# Side-chain swaps in a minibinder against a putative sugar epimerase

The site on this putative nucleoside-diphosphate sugar epimerase from Bacillota mixes hydrophobic patches with amides and charged groups. A binder must cover the former without stranding the latter away from water or a polar partner.

Target sequence: MKITVLGSLGNINRNYLPSLIADGHDVTVITSSNDRIADIEALGAKPAVGSNLDVEFLAQAFAGSDVVYLMISGINYASGTDMRQTAIDLAENYKVAVLKSGVKNVVNLSSVGADNANAGILYSYHSVEDALNSLESVNIVHIRPVGFYSNLFVDMQSLKTQQTIFSPISVDIPQGWVSPVDIANVVYAMISHTPAGKSAKFIVSDWATGNDWLNALAEEGIEAKYQQISVETLAENMKKIGFHENTANGFAQMNRACENADEFYASLRATDYHLGKVKVGDFAKVFADVYNKSV

Starting binder, 76 residues: MNFFFFLFFFMKELLEEILFSYPPEDIEKLTDKDSEKYKEARRKLEEEAKKRGVPKEELWIFFLGLVKERLFEMKR

Modelled complex:
């Protein structure tokens, strides 16, 4: 097949691209940087250098492809960017580029929050899914991951200095966690065999409460307590360090929605979601290796 | 809540761009203080930390976290 992917050589793409190349597909990787040309070619793929803000470039890069992989990238929180508005603008670009290109099969990286109006910042992906779903003659699967394991690194400093995880989520409320490895396996499968019509696939690597994390970290020699904070405190702190107000409030609403986990994960639990292989204990070992490092 | 709780979302995409600028055979070298790749990555992160007024050691710890996660992924 002829396959074109957005996302350069990021954490998801690096985990599946070698497999597509090994299968003998003609793979093009879109990147915004000339610095990635040599690395993309070393994988056995073709680079296409351009911006996801350039609709004509995207349409040309997608043209002749049997399937394209879409994802949102280029969000710079340090610039005070409104993440929701950025997602809306990119969604329109992707819709127009797919339409102009004549591509009939799309795999879109979405979010667990895409079908939940209460999901705060994650509901930005609803606009992306709606724009793409408006393409009548195009097969589209939306891949909807939960939160990434790497998000736990935000707790590294408070664990090292105060022996505390600070979270807006109550300690007994389970959350879904995901590894890029498990996402990449689903992306590979959906690129290889794109479902007909419009569909979505949820992905969770493992489930954990705050207590489950405390226990997993304790098994690795990290003793900590868990202190709940308000979502308002979270939003205020984000604004103080330069986040756009809509983005900060969107993260607060996301966490408010996650506290109501039965509602937040209801559509996921009603489906045959993909249960991944990377477990909380596996990531806790990675986290502890960083925590215990003498340097 | 300390200031560094939110640094992750400011810096994650940049840290990943720096990480994934290294080919797979160089990733383990990023954990070796004596390697040229470690020293290069260290200098890049110190420059980015200075530009943004953030603590360089905290930024390095986040980056090292991403490096070790990637090494774990590569072994599966």
């Amino acid at each position: 097949m002829k396959i074109t992917v957005l996302g350069s050589l990021g954490n998801i793409n690096r985990n599946y691209l070698p497999s597509l190349i090994a299968d003998g597909h003609d793979v093009t990787v879109i990147t915004s940087s000339n610095d990635r040309i040599a690395d993309i070619e070393a994988l056995g793929a073709k680079p296409a250098v351009g911006s996801n803000l350039d609709v004509e470039f995207l349409a040309q890069a997608f043209a002749g492809s049997d399937v394209v992989y879409l994802m949102i990238s280029g969000i710079n929180y340090a610039s005070g960017t409104d993440m929701r508005q950025t997602a809306i603008d990119l969604a329109e670009n992707y819709k127009v580029a797919v339409l102009k290109s004549g591509v009939k099969n799309v795999v879109n990286l979405s979010s667990v929050g895409a079908d939940n109006a209460n999901a705060g910042i994650l509901y930005s992906y609803h606009s992306v899914e709606d724009a793409l779903n408006s393409l009548e003659s195009v097969n589209i699967v939306h891949i909807r991951p939960v939160g990434f394991y790497s998000n736990l690194f935000v707790d590294m400093q408070s664990l090292k200095t105060q022996q505390t995880i600070f979270s807006p989520i109550s300690v007994d409320i389970p959350q879904g966690w995901v590894s890029p490895v498990d996402i990449a396996n689903v992306v590979y499968a959906m690129i290889s065999h794109t479902p007909a019509g419009k569909s979505a696939k949820f992905i969770v690597s493992d489930w954990a409460t705050g207590n489950d994390w405390l226990n997993a970290l304790a098994e690795e020699g990290i003793e900590a307590k868990y202190q709940q904070i308000s979502v308002e405190t979270l939003a205020e702190n984000m604004k103080k360090i330069g986040f756009h107000e809509n983005t900060a409030n969107g993260f607060a609403q996301m966490n408010r929605a996650c506290e109501n986990a039965d509602e937040f994960y209801a559509s996921l639990r009603a489906t045959d979601y993909h249960l991944g292989k990377v477990k909380v204990g596996d990531f806790a070992k990675v986290f502890a290796d960083v925590y215990n490092k003498s340097v | 809540m300390n200031f560094f709780f939110f640094l992750f979302f400011f810096m994650k995409e940049l840290l990943e761009e720096i990480l994934f600028s290294y080919p797979p055979e160089d990733i383990e070298k990023l954990t070796d203080k004596d390697s040229e790749k470690y020293k290069e990555a260290r200098r890049k992160l110190e420059e980015e930390a200075k530009k943004r007024g953030v603590p360089k050691e905290e930024l390095w710890i986040f980056f090292l976290g991403l490096v070790k996660e990637r090494l774990f992924e590569m072994k599966r």

None of these binders was made or assayed; all structures and outcomes were computed. The starting binder, the first lead, engaged the site mainly through helices 1 and 4. Residues below are the binder's unless assigned to the target.

## Pro24 to Ala and Gly65 to Asn

Pro24 in helix 2 grazed target Arg14, and Gly65 in helix 4 lay near target Phe153, Val286 and Val290. The variant was dropped, being predicted to bind far worse. It could not be placed reliably, possibly because asparagine crowded a close approach.

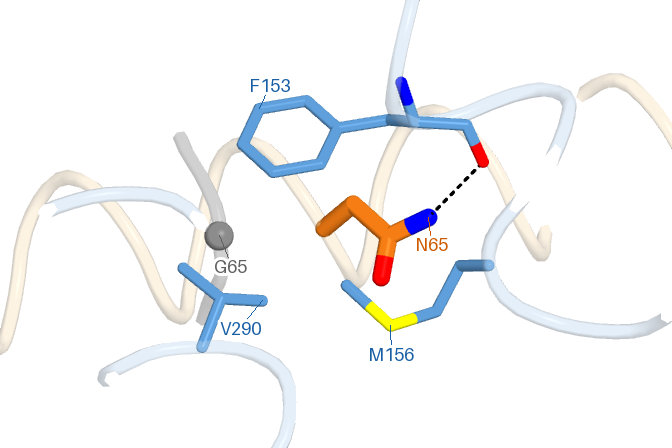
Gly65 to Asn (old side chain gray, new orange) beside target Phe153, Met156 and Val290 (blue). Throughout, dashed lines are the polar contacts of just the one model drawn; the text goes by what most predictions agree on, which may be fewer bonds.

## Asn2 to Phe and Ser21 to Lys

Loop residue Asn2 skimmed target Gln157 and Ser158, and Ser21 in helix 1 skimmed target Arg36 and Asp39. Following these swaps, predicted binding fell below the current lead's. Phe2 met target Ile229 and Thr233, and Lys21 formed a salt bridge with target Asp35, but hydrogen bonds lost by Lys12 and Glu13 may have outweighed these additions.

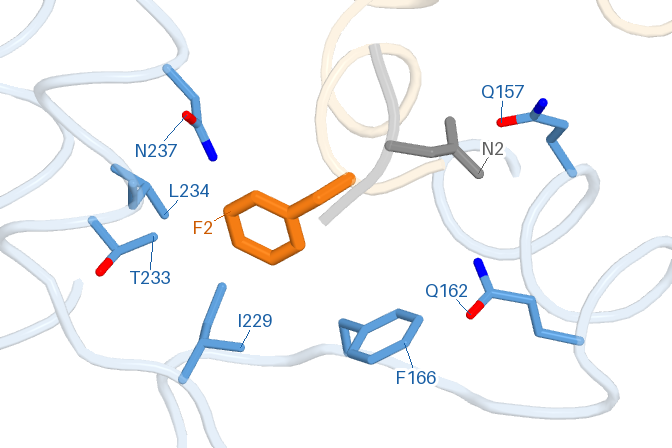
Asn2 to Phe beside target Gln157, Ile229 and Thr233.

## Phe20 to Asn, Ile61 to Val and Glu69 to Gln

Phe20 in helix 1 covered target Gly10, Asn11 and Arg14. In helix 4, Ile61 brushed target Met156 and Val290, and Glu69 touched target Phe283. With these swaps, the binder was predicted to hold more firmly and became the current lead. Asn20 kept a backbone hydrogen bond to target Arg14, Val61 met target Ser294, and Gln69 retained its partner. Asparagine may suit its polar surroundings, although no swap was isolated.

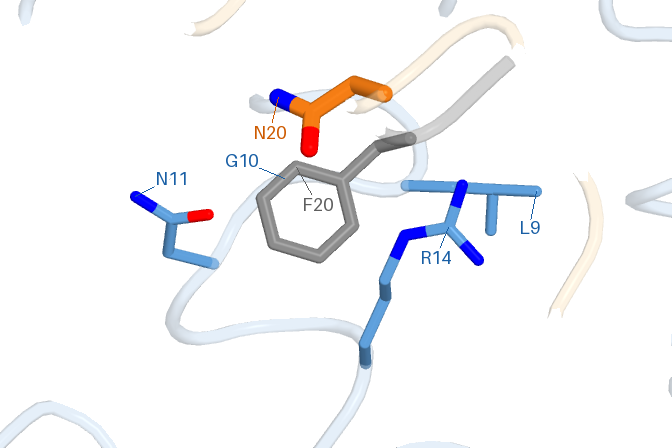
Phe20 to Asn beside target Gly10, Asn11 and Arg14.

## Met11 to Val, Val61 to Arg and Leu64 to Phe

Met11 in helix 1 grazed target Ala78, while Val61 rested on target Ser294 and nearby Leu64 brushed target Val290. Computed binding worsened. Val11 had no lasting partner, and Phe64 met target Lys293. Arg61 gained hydrogen bonds but approached target Lys160, suggesting charge repulsion.

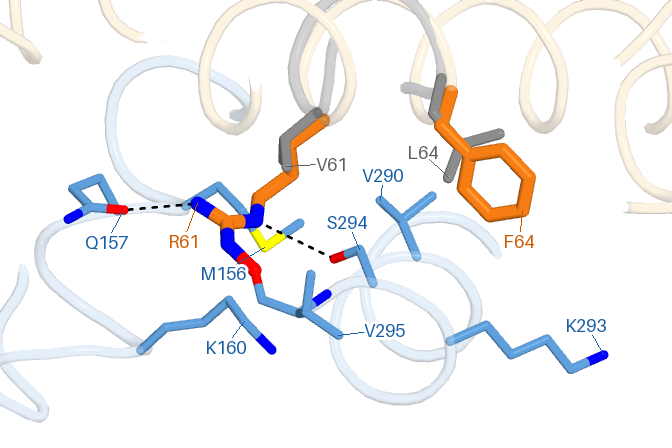
Val61 to Arg and Leu64 to Phe beside target Lys160, Lys293 and Ser294.

## Phe8 to Glu and Glu73 to Ala

Phe8 in helix 1 covered target Ser150, Asn151, Phe153 and Val154; Glu73 in helix 4 touched target Pro180 and Val181. The predicted effect on binding was a large reduction. The binder shifted, Glu8 hydrogen-bonded to target Ser150, and Ala73 lost contact. Replacing a packed ring with a carboxylate was probably costly.

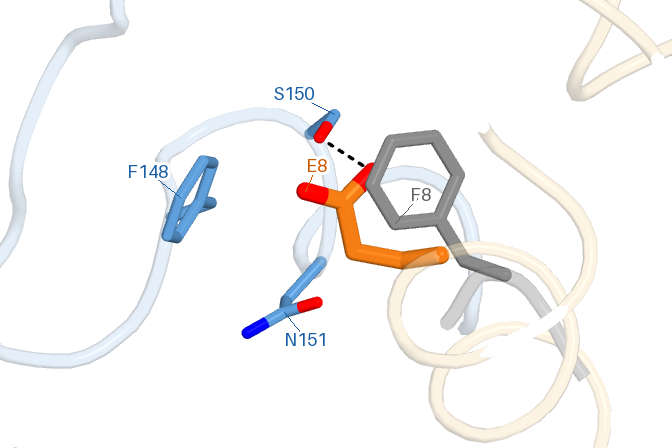
Phe8 to Glu beside target Phe148, Ser150 and Asn151, with the old binder overlaid on the new pose.

## Pro23 to His and Lys68 to Ile

Loop residue Pro23 grazed target Asp39. Lys68 in helix 4 lay against target Val290 and formed a salt bridge with target Asp289. The swaps severely compromised predicted affinity. His23 hydrogen-bonded to target Asp39, while Ile68 preserved packing without the salt bridge, a plausible cause of the decline.

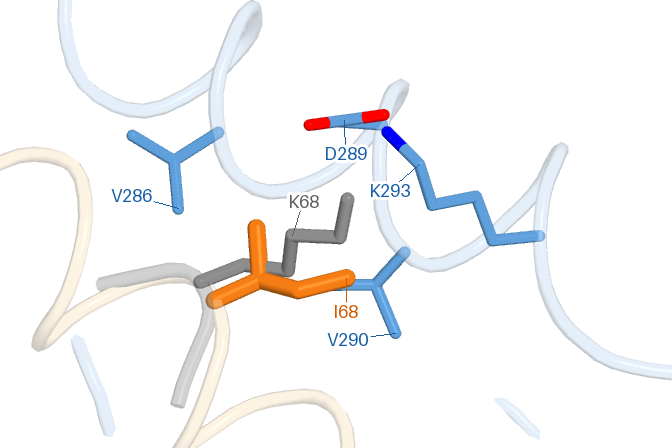
Lys68 to Ile beside target Asp289 and Val290.

## Phe5 to Ser and Gln69 to Glu

Phe5 in helix 1 touched target Leu234, and Gln69 touched target Phe283. The modelled binder held about as firmly with these swaps, and the current lead stayed. Ser5 met target Val154 and Glu69 kept its partner, suggesting tolerance at both positions, unless opposing effects cancelled.

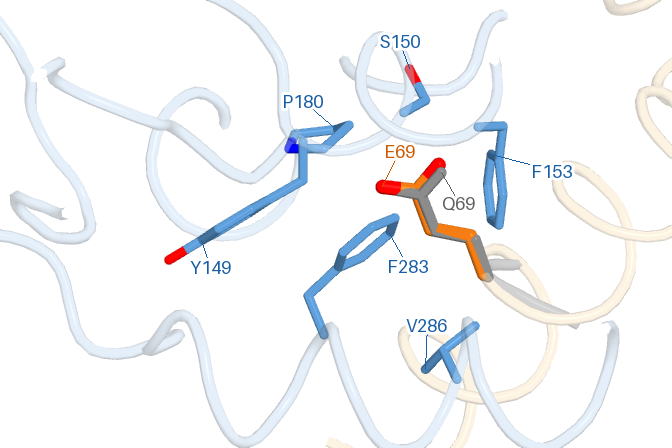
Gln69 to Glu beside target Phe153 and Phe283.

## Phe9 to Tyr, Lys12 to Thr and Glu17 to Gln

Along helix 1, Phe9 contacted target Asn151 and Val154, Lys12 hydrogen-bonded to target Ser150 and Asn151, and Glu17 made a backbone hydrogen bond to target Arg36. The variant was discarded for far weaker predicted binding. No dependable pose emerged; threonine was perhaps too short to replace lysine's bonds.

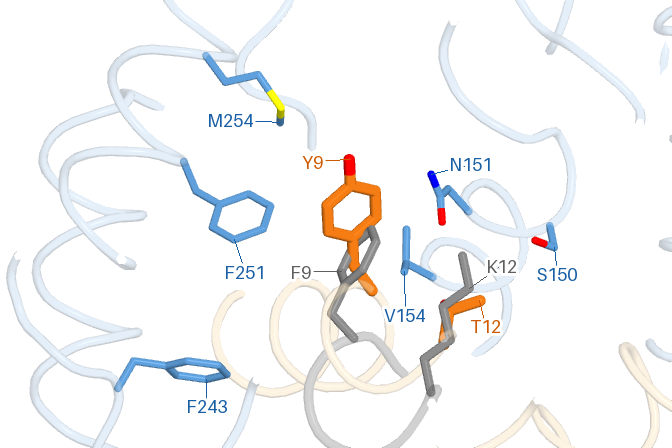
Phe9 to Tyr and Lys12 to Thr beside target Ser150, Asn151 and Val154.

## Met1 to Gly and Lys68 to Gln

Terminal Met1 rested on target Phe166 and Ile229, and Lys68 paired with target Asp289. After these swaps, binding was expected to be far worse than the current lead's. In a shifted pose, Gly1 shared a backbone hydrogen bond with target Phe166, and Gln68 kept only its packing. Losing either the methionine side chain or the salt bridge could have been responsible.

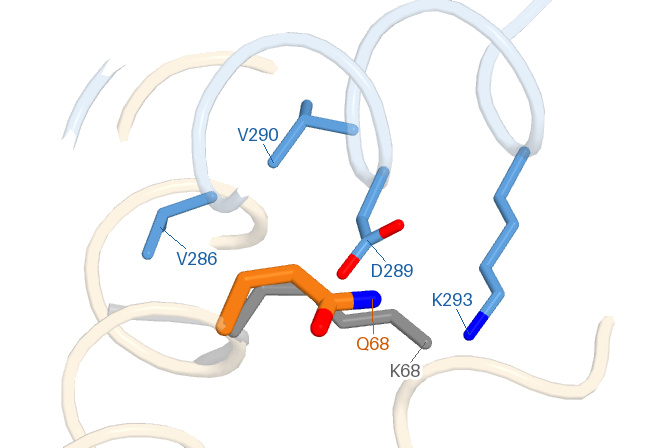
Lys68 to Gln beside target Asp289 and Val290.

## Phe9 to Arg and Lys12 to Phe

Phe9 sat against target Asn151 and Val154, beside Lys12's hydrogen bonds to target Ser150 and Asn151. The swaps greatly reduced predicted affinity, leaving the pose uncertain. Exchanging the hydrophobic and cationic positions probably mismatched both with the target.

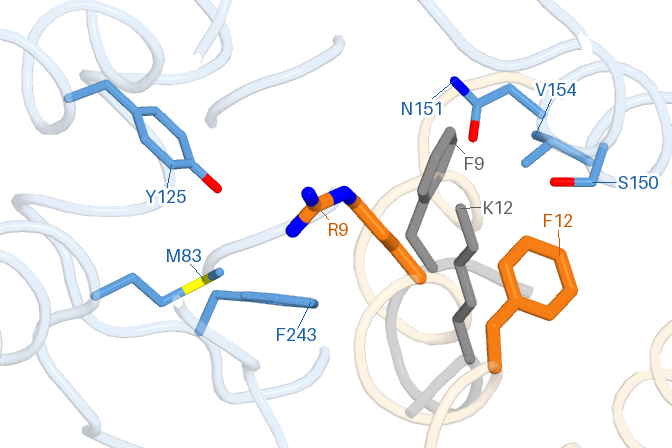
Phe9 to Arg and Lys12 to Phe beside target Ser150, Asn151 and Val154.

## Phe4 to Tyr, Phe9 to Tyr and Glu73 to Trp

Loop residue Phe4 touched target Gln157, Phe9 met target Asn151 and Val154, and Glu73 met target Pro180 and Val181. Computed binding worsened sharply. Every side chain grew, so crowding was plausible, but no trustworthy pose was available to check.

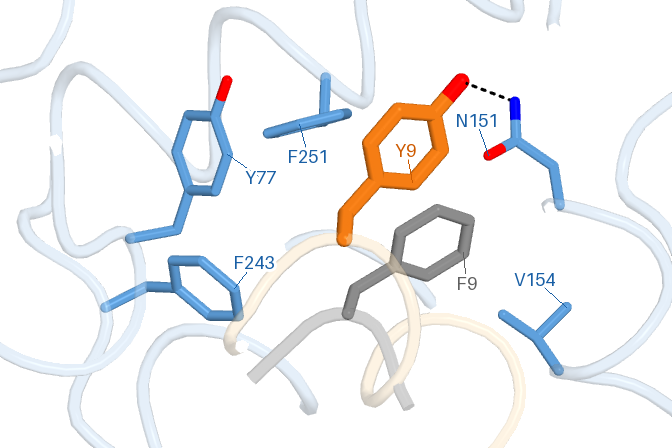
Phe9 to Tyr beside target Asn151, Val154 and Phe251.

## Glu16 to Thr and Lys68 to Tyr

Glu16 in helix 1 hydrogen-bonded to target Asn11, and Lys68 paired with target Asp289. Against the current lead, the effect was a reduction in predicted binding. The binder moved, Thr16 disengaged, and Tyr68 lay across target Asp289, Val290 and Lys293. Aromatic packing apparently could not repay the lost polar interactions.

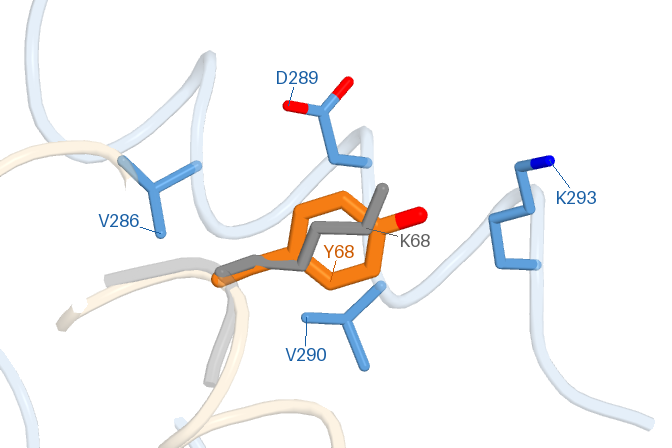
Lys68 to Tyr beside target Asp289, Val290 and Lys293.

## Phe9 to Leu and Arg76 to Gln

Phe9 contacted target Asn151 and Val154, and terminal Arg76 touched target Val278. The variant was predicted to bind better and became the current lead. Leu9 stayed on target Val154, and Gln76 met target Val181. Leucine may have fitted more easily while remaining hydrophobic, though either swap could have contributed.

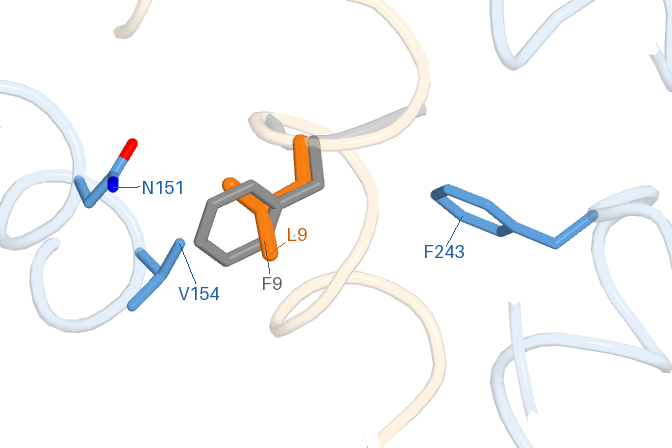
Phe9 to Leu beside target Asn151, Val154 and Phe243.

## Leu9 to Phe and Phe72 to Glu

Leu9 touched target Val154, while Phe72 in helix 4 covered target Val278, Asp282 and Val286. Following these swaps, predicted binding fell far below the current lead's. Phe9 met target Asn151 and Phe251, and Glu72 retained only target Val286. Beyond any cost of the reversion, a carboxylate probably suited this hydrophobic and acidic patch poorly.

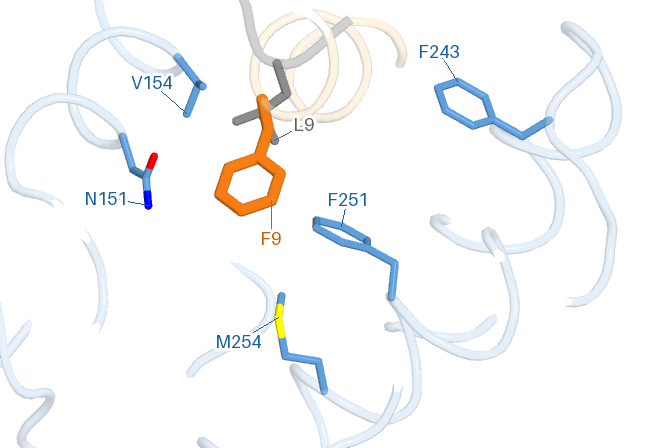
Leu9 to Phe beside target Asn151, Val154 and Phe251.

## Asn2 to Ser and Glu58 to Asn

Asn2 grazed target Gln162, and Glu58 in helix 4 both packed against and hydrogen-bonded to target Gln157. The swaps cut predicted affinity steeply. Ser2 had no stable partner, and Asn58 scarcely reached target Gln157, suggesting that it was too short.

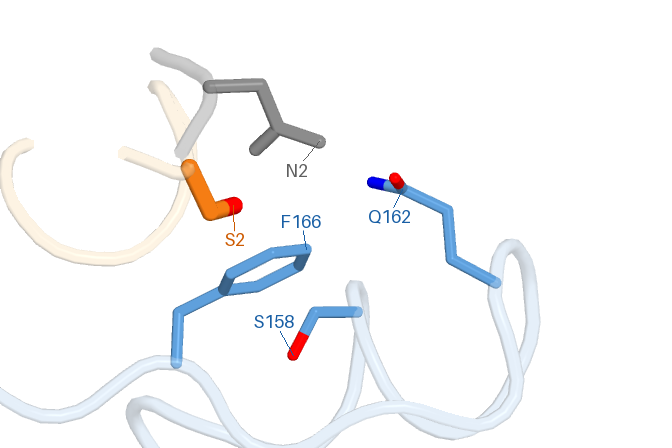
Asn2 to Ser beside target Ser158, Gln162 and Phe166.

## Phe3 to Glu and Glu58 to Gln

Loop residue Phe3 rested on target Ile241, and Glu58 engaged target Gln157. With these swaps, the binder was predicted to hold far more firmly and became the current lead. Glu3 only skimmed target Asn237 and Ile241, while Gln58 kept the packing without the hydrogen bond. These local contacts did not explain the gain, although new packing by Phe5, Val61 and Phe62 may have helped.

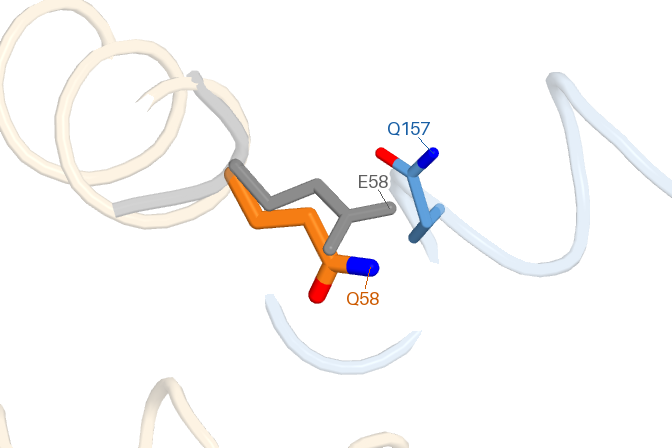
Glu58 to Gln beside target Gln157.

## The resulting binder and the site's preferences

This last design was the best overall, with predicted binding far above the start. It carried Phe3 to Glu, Phe9 to Leu, Phe20 to Asn, Glu58 to Gln, Ile61 to Val, Glu69 to Gln and Arg76 to Gln.

Final sequence: MNEFFFLFLFMKELLEEILNSYPPEDIEKLTDKDSEKYKEARRKLEEEAKKRGVPKEQLWVFFLGLVKQRLFEMKQ

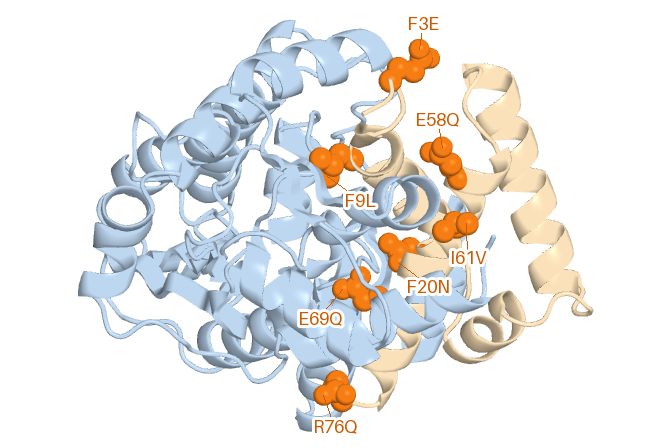
The final complex, with the target pale blue, the binder pale orange and the changed side chains as orange spheres.

Because swaps always came in groups, preferences at single positions remain inferences. The predictions favored hydrophobic side chains on both helices: Phe6 on target Leu234 and Met238, Phe8 and Leu9 around target Val154, Phe10 on target Tyr77 and Phe243, and Phe72 on target Val278 and Val286. They also favored long polar side chains, with Lys12 reaching target Ser150 and Asn151, Glu16 reaching target Asn11, Gln58 against target Gln157, and Lys68 paired with target Asp289.

The changes to avoid, by these predictions, were acids at positions 8 and 72, tyrosine or arginine at 9, asparagine at 58 or 65, and loss of the lysine at 12 or 68.